The target was a DUF2283 domain-containing protein from Methanobacteriaceae: MKNQFQLRKDYDLESDVLWLSIEDDYNYRESIGIGNVILDFDENCIPVAVEILDASKVLNLSKDSLKKDFNVKMDIYVDEDLIAIHAQFAFPNKKQIPVEKDFKTVNDINIPSREVGMVIGEF

The starting binder was a nanobody, numbered here sequentially along its chain: QVQLVESGGGLVQVGGSLRLSCVVSGSVSSSNRMGWYRQAPGKRREMVADIDSDGSTIYAGSVKGRFTISRDNAKKTSYLQMNNVKPEDTGVYYCRLVTGKVYWGQGTQVTVSS

The predicted pose of the binder on its target:
Amino acid sequence: MKNQFQLRKDYDLESDVLWLSIEDDYNYRESIGIGNVILDFDENCIPVAVEILDASKVLNLSKDSLKKDFNVKMDIYVDEDLIAIHAQFAFPNKKQIPVEKDFKTVNDINIPSREVGMVIGEF
Amino acid sequence: QVQLVESGGGLVQVGGSLRLSCVVSGSVSSSNRMGWYRQAPGKRREMVADIDSDGSTIYAGSVKGRFTISRDNAKKTSYLQMNNVKPEDTGVYYCRLVTGKVYWGQGTQVTVSS
Repeated sequence: MKNQFQLRKDYDLESDVLWLSIEDDYNYRESIGIGNVILDFDENCIPVAVEILDASKVLNLSKDSLKKDFNVKMDIYVDEDLIAIHAQFAFPNKKQIPVEKDFKTVNDINIPSREVGMVIGEF
Repeated sequence: QVQLVESGGGLVQVGGSLRLSCVVSGSVSSSNRMGWYRQAPGKRREMVADIDSDGSTIYAGSVKGRFTISRDNAKKTSYLQMNNVKPEDTGVYYCRLVTGKVYWGQGTQVTVSS
């Protein structure tokens, strides 16, 4: 099991922006954008937060679903060429396969190689 | 080197209007997003508005209908028109540019007086 952080969620229904960040305090250093997804790194180059603009459209989930409680797992992979996020969203009160999304971009900011998991709830 | 410089902040009366500008210097991809965030003392930085290179806009619910974001791609500038301002609009306003990398300006203070 890789390093795994507990997340907190903030969803603004009016703007349709989903914010997911680790529960611990951190010192922000920089970010990378992957279309409508912004990934934040702390001073030690650890992924600490994800901001998703137009979240209902990007994730293909209703705004009402994003406002409710849900489980999420994000696996973040970084190597010398690539930064990638694999995200899974699950709704505990529903008999559904988790919604999966992948985002990736080139590693233009030279973040050191690592693998990080981030979760709300269980998968 | 990319730099973002905000201007237009200051003191404004409740119900008044203010226009913020953010000028990007340096070479940037034409495919980008420009945004405005604000931070009040003791709160985290929060999104106010965002505009894609195609002109598509996003607004926080607290400012929708009162603020308008726009951009001039030739001048590499984004604008935030703030109308009917309220005391809760007080804070430091930061512009953001997303090009793959993310850049922030230094911030400009907006103070709404009653």

The site combined strands and loops of the target, mixing acidic residues such as Asp10, Glu14, Glu51 and Asp54 with hydrophobic ones such as Trp19, Ile32 and Leu53. At the outset, the binder's CDR3 lay along the target's Ser31 to Gly33, and its framework residues Tyr37 and Arg44 engaged the target's Glu51 and Asp10, respectively. All structures and binding outcomes described here were computed, and none was tested by experiment.

The first trial made the mutation Tyr59→Trp in CDR2, and predicted affinity increased relative to the starting design. Tyrosine had only grazed the target's Glu14 and Ser15, whereas tryptophan packed against Glu14 and hydrogen-bonded to it. The binder's Lys64 also settled against that glutamate. The larger ring probably filled this edge of the interface better, and the variant became the current lead.

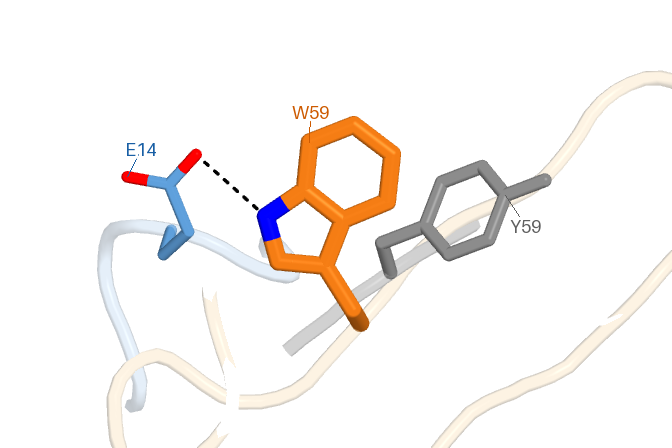
Tyr59→Trp beside the target's Glu14, with the old side chain in gray, the new one in orange and target residues in blue. Each close-up shows one of several predicted models, with close polar atoms joined by dashes; the discussion ignores those that don't recur across predictions.

Carrying Asp50→Gly, Ile58→Gly and Val102→Ala, the binder in the second trial was greatly impaired in predicted binding. No reliable complex could be modelled. The CDR2 residues Asp50 and Ile58 made only marginal contacts in the current lead, while Val102 in CDR3 packed against the target's Ser31 and Ile32. Alanine may have been too small to fill that space, but the three mutations could not be judged separately.

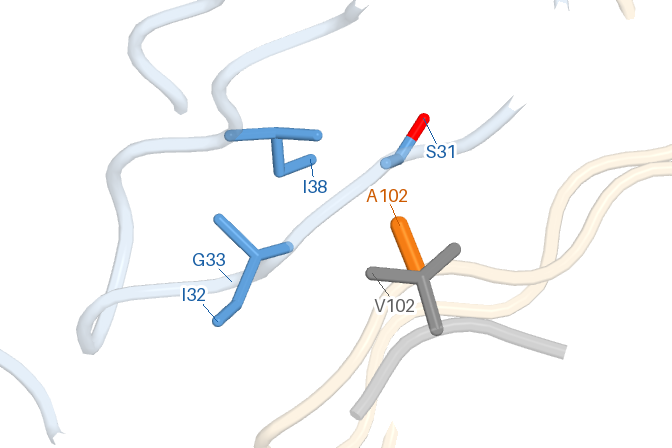
Val102→Ala with the target's Ser31, Ile32, Gly33 and Ile38.

The third trial tested Val98→Leu in CDR3, which by the model's reckoning gave about as good a binder as the current lead. Valine had no persistent contact, but the longer leucine brushed the target's Gly33, Gly35, Asn36, Ile38 and Leu53. The binder's Arg33 and Lys101 gained salt bridges to the target's Asp54 and Asp108, respectively. Meanwhile its Arg96 lost a salt bridge to Glu51, and its Gly100 lost a backbone hydrogen bond to Gly33. Gains and losses apparently cancelled, and the mutation was set aside.

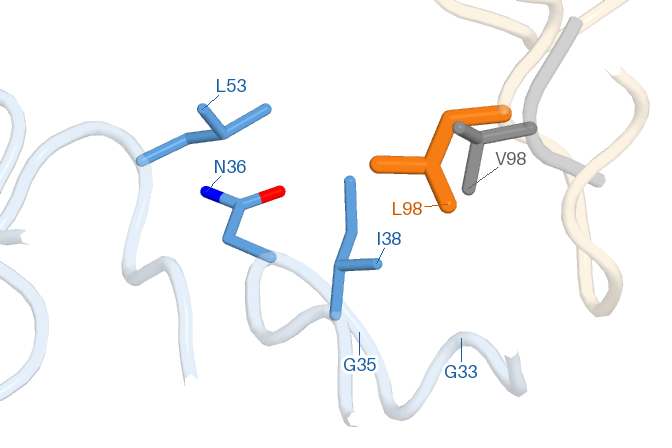
Val98→Leu with the target's Gly33, Gly35, Asn36, Ile38 and Leu53.

The fourth trial introduced Ile58→Lys, a variant expected to bind more weakly than the current lead. Isoleucine had lightly touched the target's Ser15 and Val17. Lysine packed on Ser15 and formed a salt bridge with the target's Asp54. These apparently favorable contacts did not explain the decline.

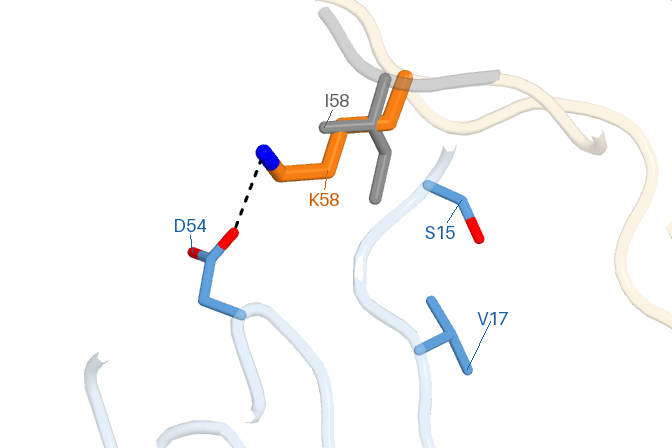
Ile58→Lys with the target's Ser15, Val17 and Asp54.

Following Val102→Ile in the fifth trial, predicted affinity fell sharply, and the binder found no dependable placement on the target. Isoleucine retains the branched, hydrophobic character of valine and adds just one carbon. Such sensitivity suggested that the space against the target's Ser31 and Ile32 fitted valine closely.

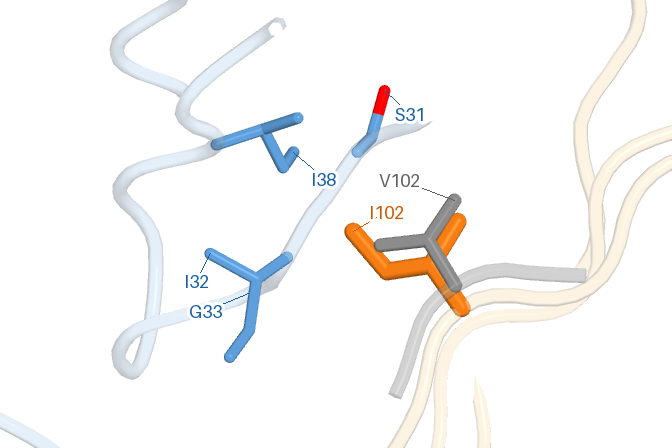
Val102→Ile with the target's Ser31, Ile32, Gly33 and Ile38.

The sixth trial combined Arg33→Val, Arg96→Tyr and Val102→Gln, and modelled binding was severely impaired. No convincing complex emerged. The mutations removed the CDR1 arginine that rested on the target's Leu53 and the CDR3 arginine that paired with its Glu51, and put a longer, polar side chain in the valine's place. Any of these could have contributed.

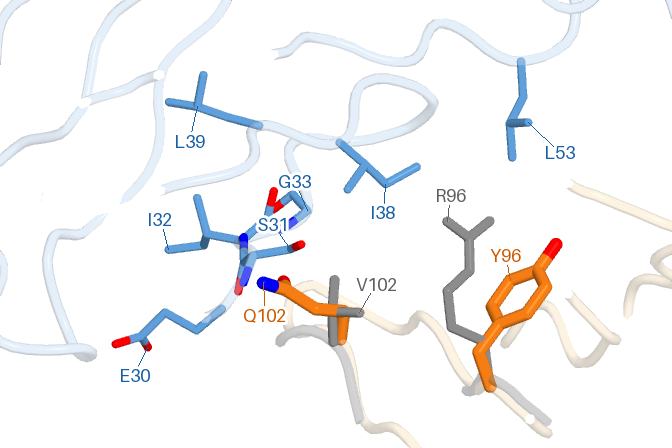
Val102→Gln and Arg96→Tyr, laid onto the earlier design's pose, near target residues including Ser31, Ile32, Ile38 and Leu53.

In the seventh trial, the Gly100→Tyr variant was reckoned a far weaker binder than the current lead, with no credible binding mode. Glycine had made a backbone hydrogen bond to the target's Gly33, but the third trial had lost that bond without net cost. More plausibly, the loop needed the small size or backbone freedom of glycine.

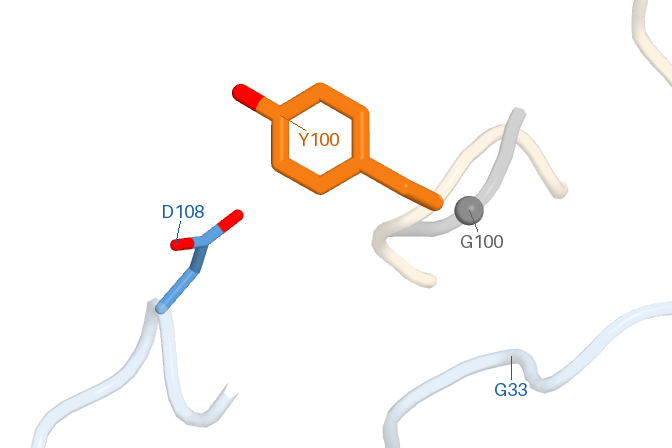
Gly100→Tyr with the target's Gly33 and Asp108.

With Asp50→Leu, Arg96→Lys and Gly100→His, the variant in the eighth trial was expected to bind much more weakly. Its position on the target was again unresolved. Lysine kept the charge that had paired with the target's Glu51, though with a shorter reach, and histidine placed another ring where glycine had been. The result was consistent with crowding at position 100 but did not isolate it.

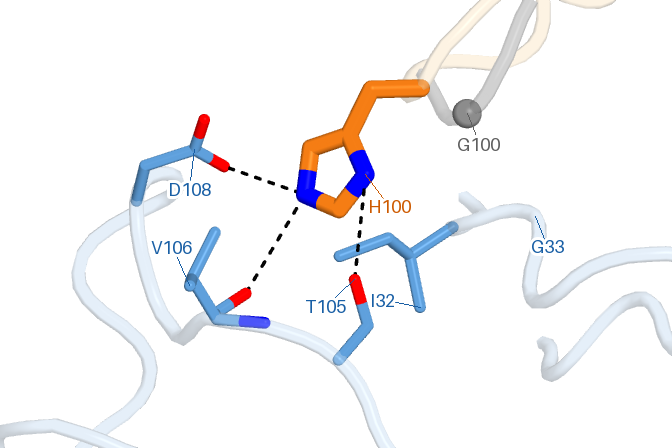
Gly100→His with the target's Ile32, Gly33, Thr105, Val106 and Asp108.

After Asp50→Gly alone, in the ninth trial, predicted affinity was essentially maintained. Aspartate had only skimmed the target's Leu53, and glycine made no lasting contact. This side chain therefore seemed dispensable, and its removal was unlikely to account by itself for the second trial. The current lead kept Asp50.

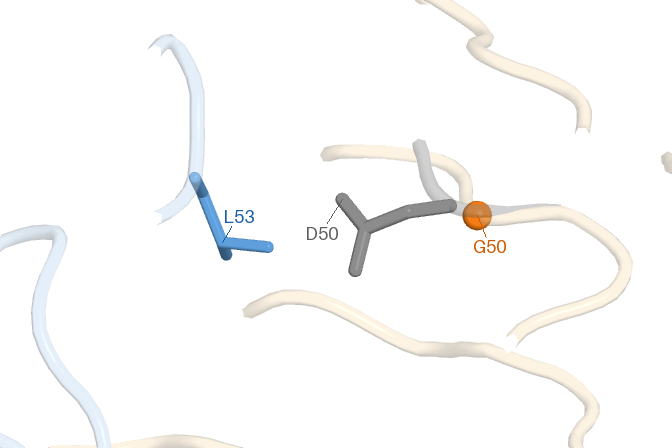
Asp50→Gly with the target's Leu53.

Bearing Asp50→Asn, Ile58→Val and Val102→Leu, the binder in the tenth trial was heavily impaired in predicted binding and could not be placed reliably. The first two mutations were conservative changes at lightly engaged positions. Suspicion fell on leucine, which, like isoleucine, may have overfilled the space beside the target's Ser31 and Ile32, although it was not tested alone.

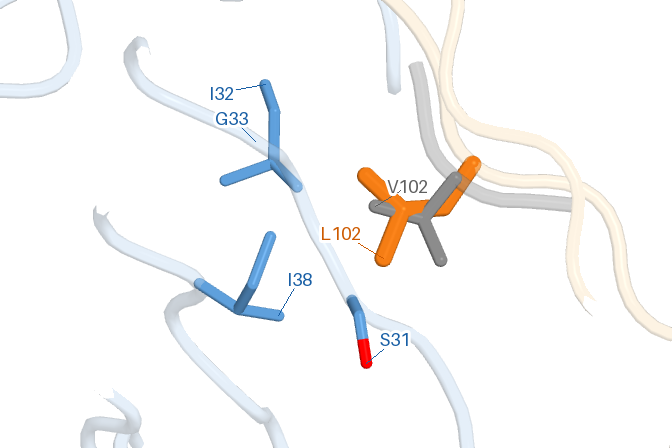
Val102→Leu with the target's Ser31, Ile32, Gly33 and Ile38.

The eleventh trial combined Asp54→Glu, Ile58→Lys and Val98→Leu, giving by the model's reckoning a far stronger binder than the current lead. The binder's own residue 54, in CDR2, made no sustained contact as either aspartate or glutamate. Lys58 again packed on the target's Ser15 and paired with the target's Asp54. Leu98 brought the same light contacts and exchange of bonds as before, including the Arg33 and Lys101 salt bridges, and the binder's Arg45 now packed on the target's Tyr28.

Separately, Lys58 had been unfavorable and Leu98 neutral, while Glu54 was never tried alone. The gain could thus be assigned only to the combination, and the contacts did not fully explain it. All three mutations passed into the current lead.

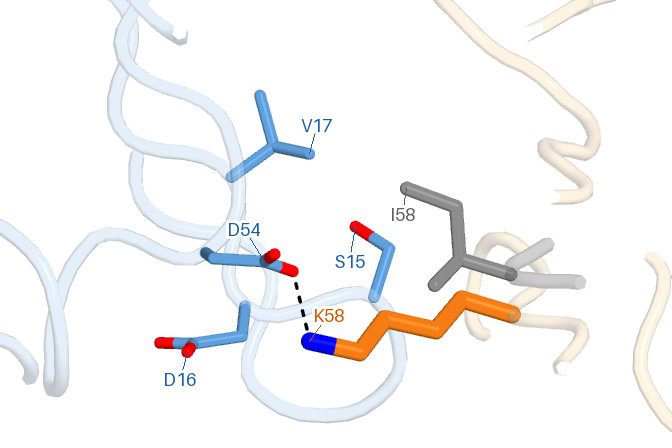
Ile58→Lys with the target's Ser15, Asp16, Val17 and Asp54.

The twelfth trial made Arg33→Leu, and the variant was expected to bind far more weakly than the current lead. Arginine had laid its side chain on the target's Leu53 while pairing its charged tip with the target's Asp54. Leucine, shorter and uncharged, kept only a glancing contact with Leu53. The binder's Trp104 also lost a hydrogen bond to the target's Ser31, and nearby packing shifted. Hydrophobicity alone apparently could not replace arginine's reach and charge.

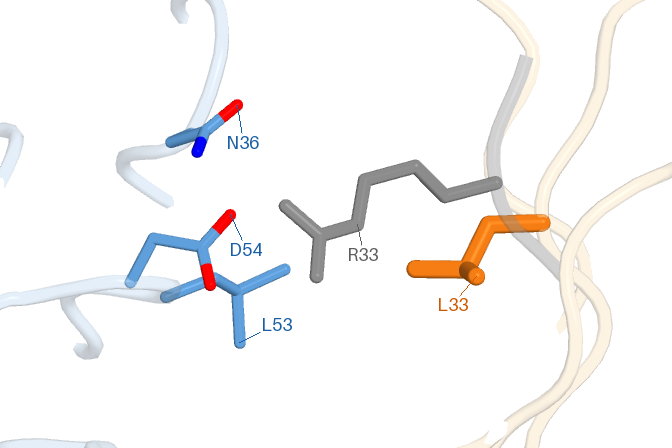
Arg33→Leu with the target's Asn36, Leu53 and Asp54.

Following Lys58→His in the thirteenth trial, predicted affinity dropped steeply. Histidine hydrogen-bonded to the target's Asp54, but the salt bridge and the packing on Ser15 were gone, as might be anticipated for a shorter, mostly neutral side chain. Farther away, the binder's Lys101 parted from the target's Asp108. Renewed pairing of its Arg96 with the target's Glu51 did not compensate.

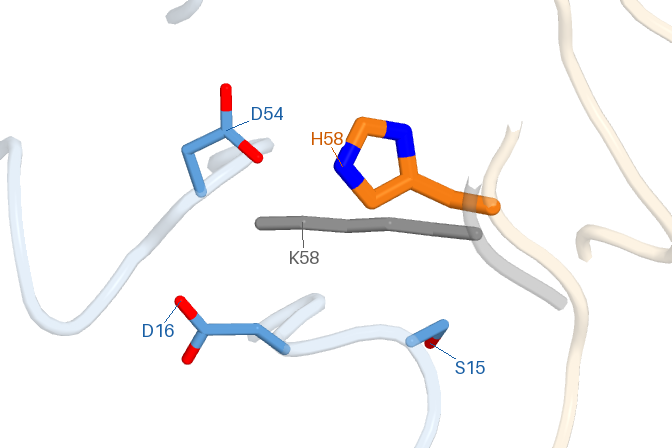
Lys58→His with the target's Ser15, Asp16 and Asp54.

Carrying Trp59→His, the binder in the fourteenth trial was improved in predicted binding. In this background, both tryptophan and histidine made a backbone hydrogen bond to the target's Ser15, so the contacts offered no clear explanation. A compact, polar ring may have suited the acidic surroundings, but size alone was no guide, since tryptophan had earlier outperformed tyrosine. His59 was adopted into the current lead.

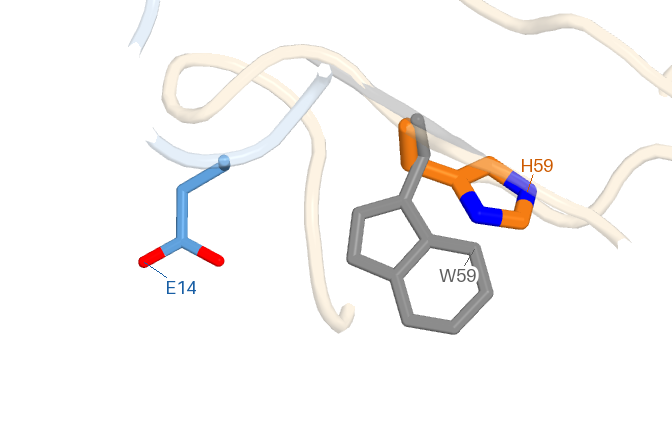
Trp59→His beside the target's Glu14.

The fifteenth trial tested the reversion Lys58→Ile, which the model judged a much weaker binder than the current lead. Isoleucine still packed on the target's Ser15 but could not pair with the target's Asp54, and the neighboring His59 lost its backbone hydrogen bond. The preference of the fourth trial was thus reversed. The value of lysine evidently depended on the other mutations present.

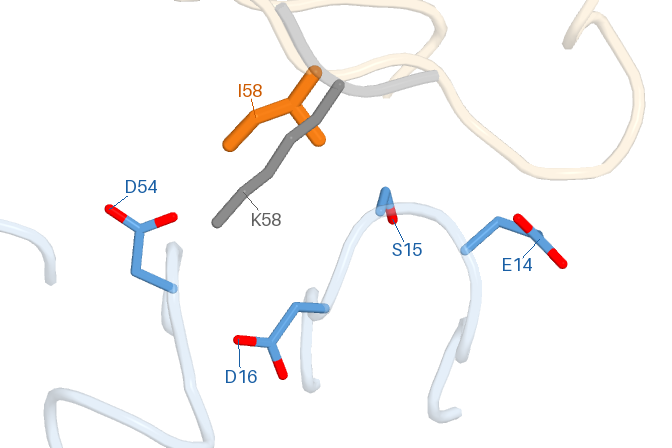
Lys58→Ile with the target's Glu14, Ser15, Asp16 and Asp54.

With Asp50→Tyr, His59→Arg and Leu98→Val, the variant in the sixteenth trial was expected to bind more weakly. Tyrosine packed on the target's Leu53, which aspartate had merely brushed. However, Arg59 only grazed the target's Asp12, Glu14 and Ser15, without the backbone bond, and Val98 made no regular contact. The binder's Arg33 traded its salt bridge for a hydrogen bond to the target's Asn36, and its Arg45 left the target's Tyr28. Together these losses may have outweighed the added packing and a restored salt bridge from Arg96.

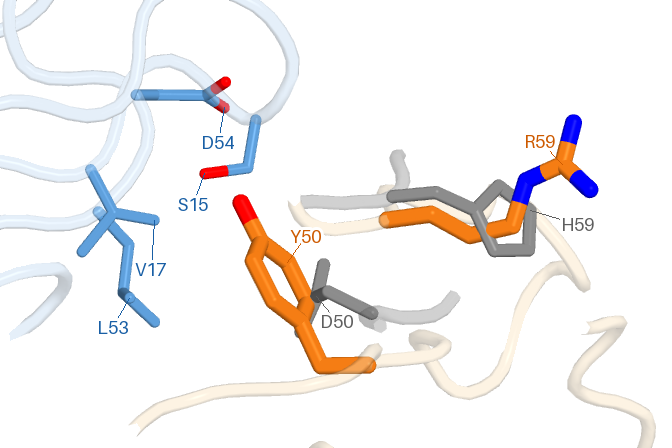
Asp50→Tyr and His59→Arg with the target's Ser15, Val17, Leu53 and Asp54.

After Asp50→Glu, Leu98→Ile and Gly100→Asn in the seventeenth trial, predicted affinity decreased greatly. Glu50 remained marginal, Ile98 packed on the target's Ile38 in place of leucine's broad, light contact, and Asn100 brushed the target's Ile32, Gly33 and Asp108. The binder's Arg45, Met47 and Val102 lost their respective packing on the target's Tyr28, Val17 and Gly33, though some new contacts formed. Replacing glycine may again have disturbed the loop, but its share was not isolated.

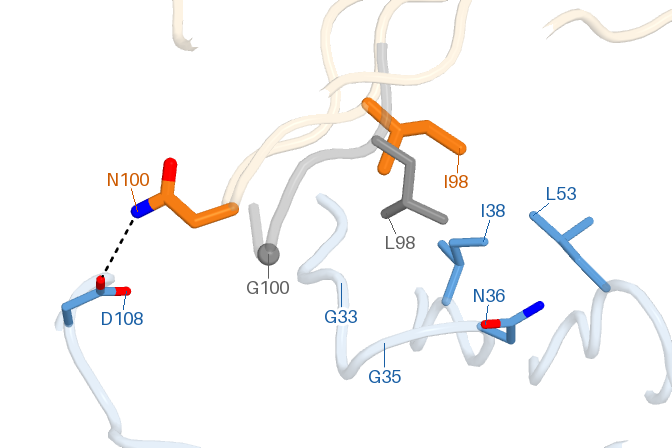
Leu98→Ile and Gly100→Asn with the target's Gly33, Gly35, Asn36, Ile38, Leu53 and Asp108.

The best design was that of the fourteenth trial, which differed from the start by Asp54→Glu, Ile58→Lys, Tyr59→His and Val98→Leu. Its interface was modelled with confidence, and it was predicted to bind far more strongly than the starting nanobody.

Its sequence was: QVQLVESGGGLVQVGGSLRLSCVVSGSVSSSNRMGWYRQAPGKRREMVADIDSEGSTKHAGSVKGRFTISRDNAKKTSYLQMNNVKPEDTGVYYCRLLTGKVYWGQGTQVTVSS

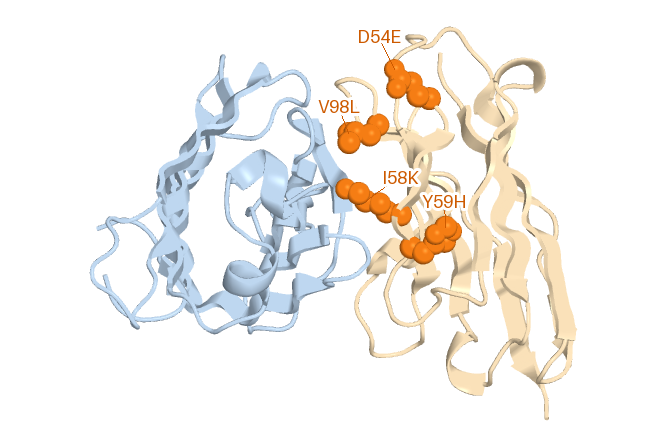
The final complex, with the target in pale blue, the binder in pale orange and the side chains that differ from the start as orange spheres.

For this target, the predictions favored long, positively charged side chains facing its acidic residues. The binder's Arg33 and Lys58 converged on the target's Asp54, although lysine was favored only in designs that also carried Glu54 and Leu98. The binder's Arg44, Arg45, Lys64 and Lys101 paired with the target's Asp10, Asp40, Glu14 and Asp108, respectively, while its Tyr37 hydrogen-bonded to Glu51 and its Met47 packed on Val17. These six positions were never varied, so their importance was inferred from contacts alone. Histidine was the preferred residue at binder position 59, with its backbone bonded to the target's Ser15.

Along the target's Ser31 to Gly33, the predictions favored a close fit, with valine at binder position 102 and glycine at 100. Every variant that replaced either fared far worse. They also argued against shorter, uncharged replacements for Arg33 or, in the final background, Lys58. Enlarging the binder's Asp50 brought no demonstrated benefit, and preserving the salt bridge from its Arg96 to the target's Glu51 appeared unnecessary, since the best design did without it.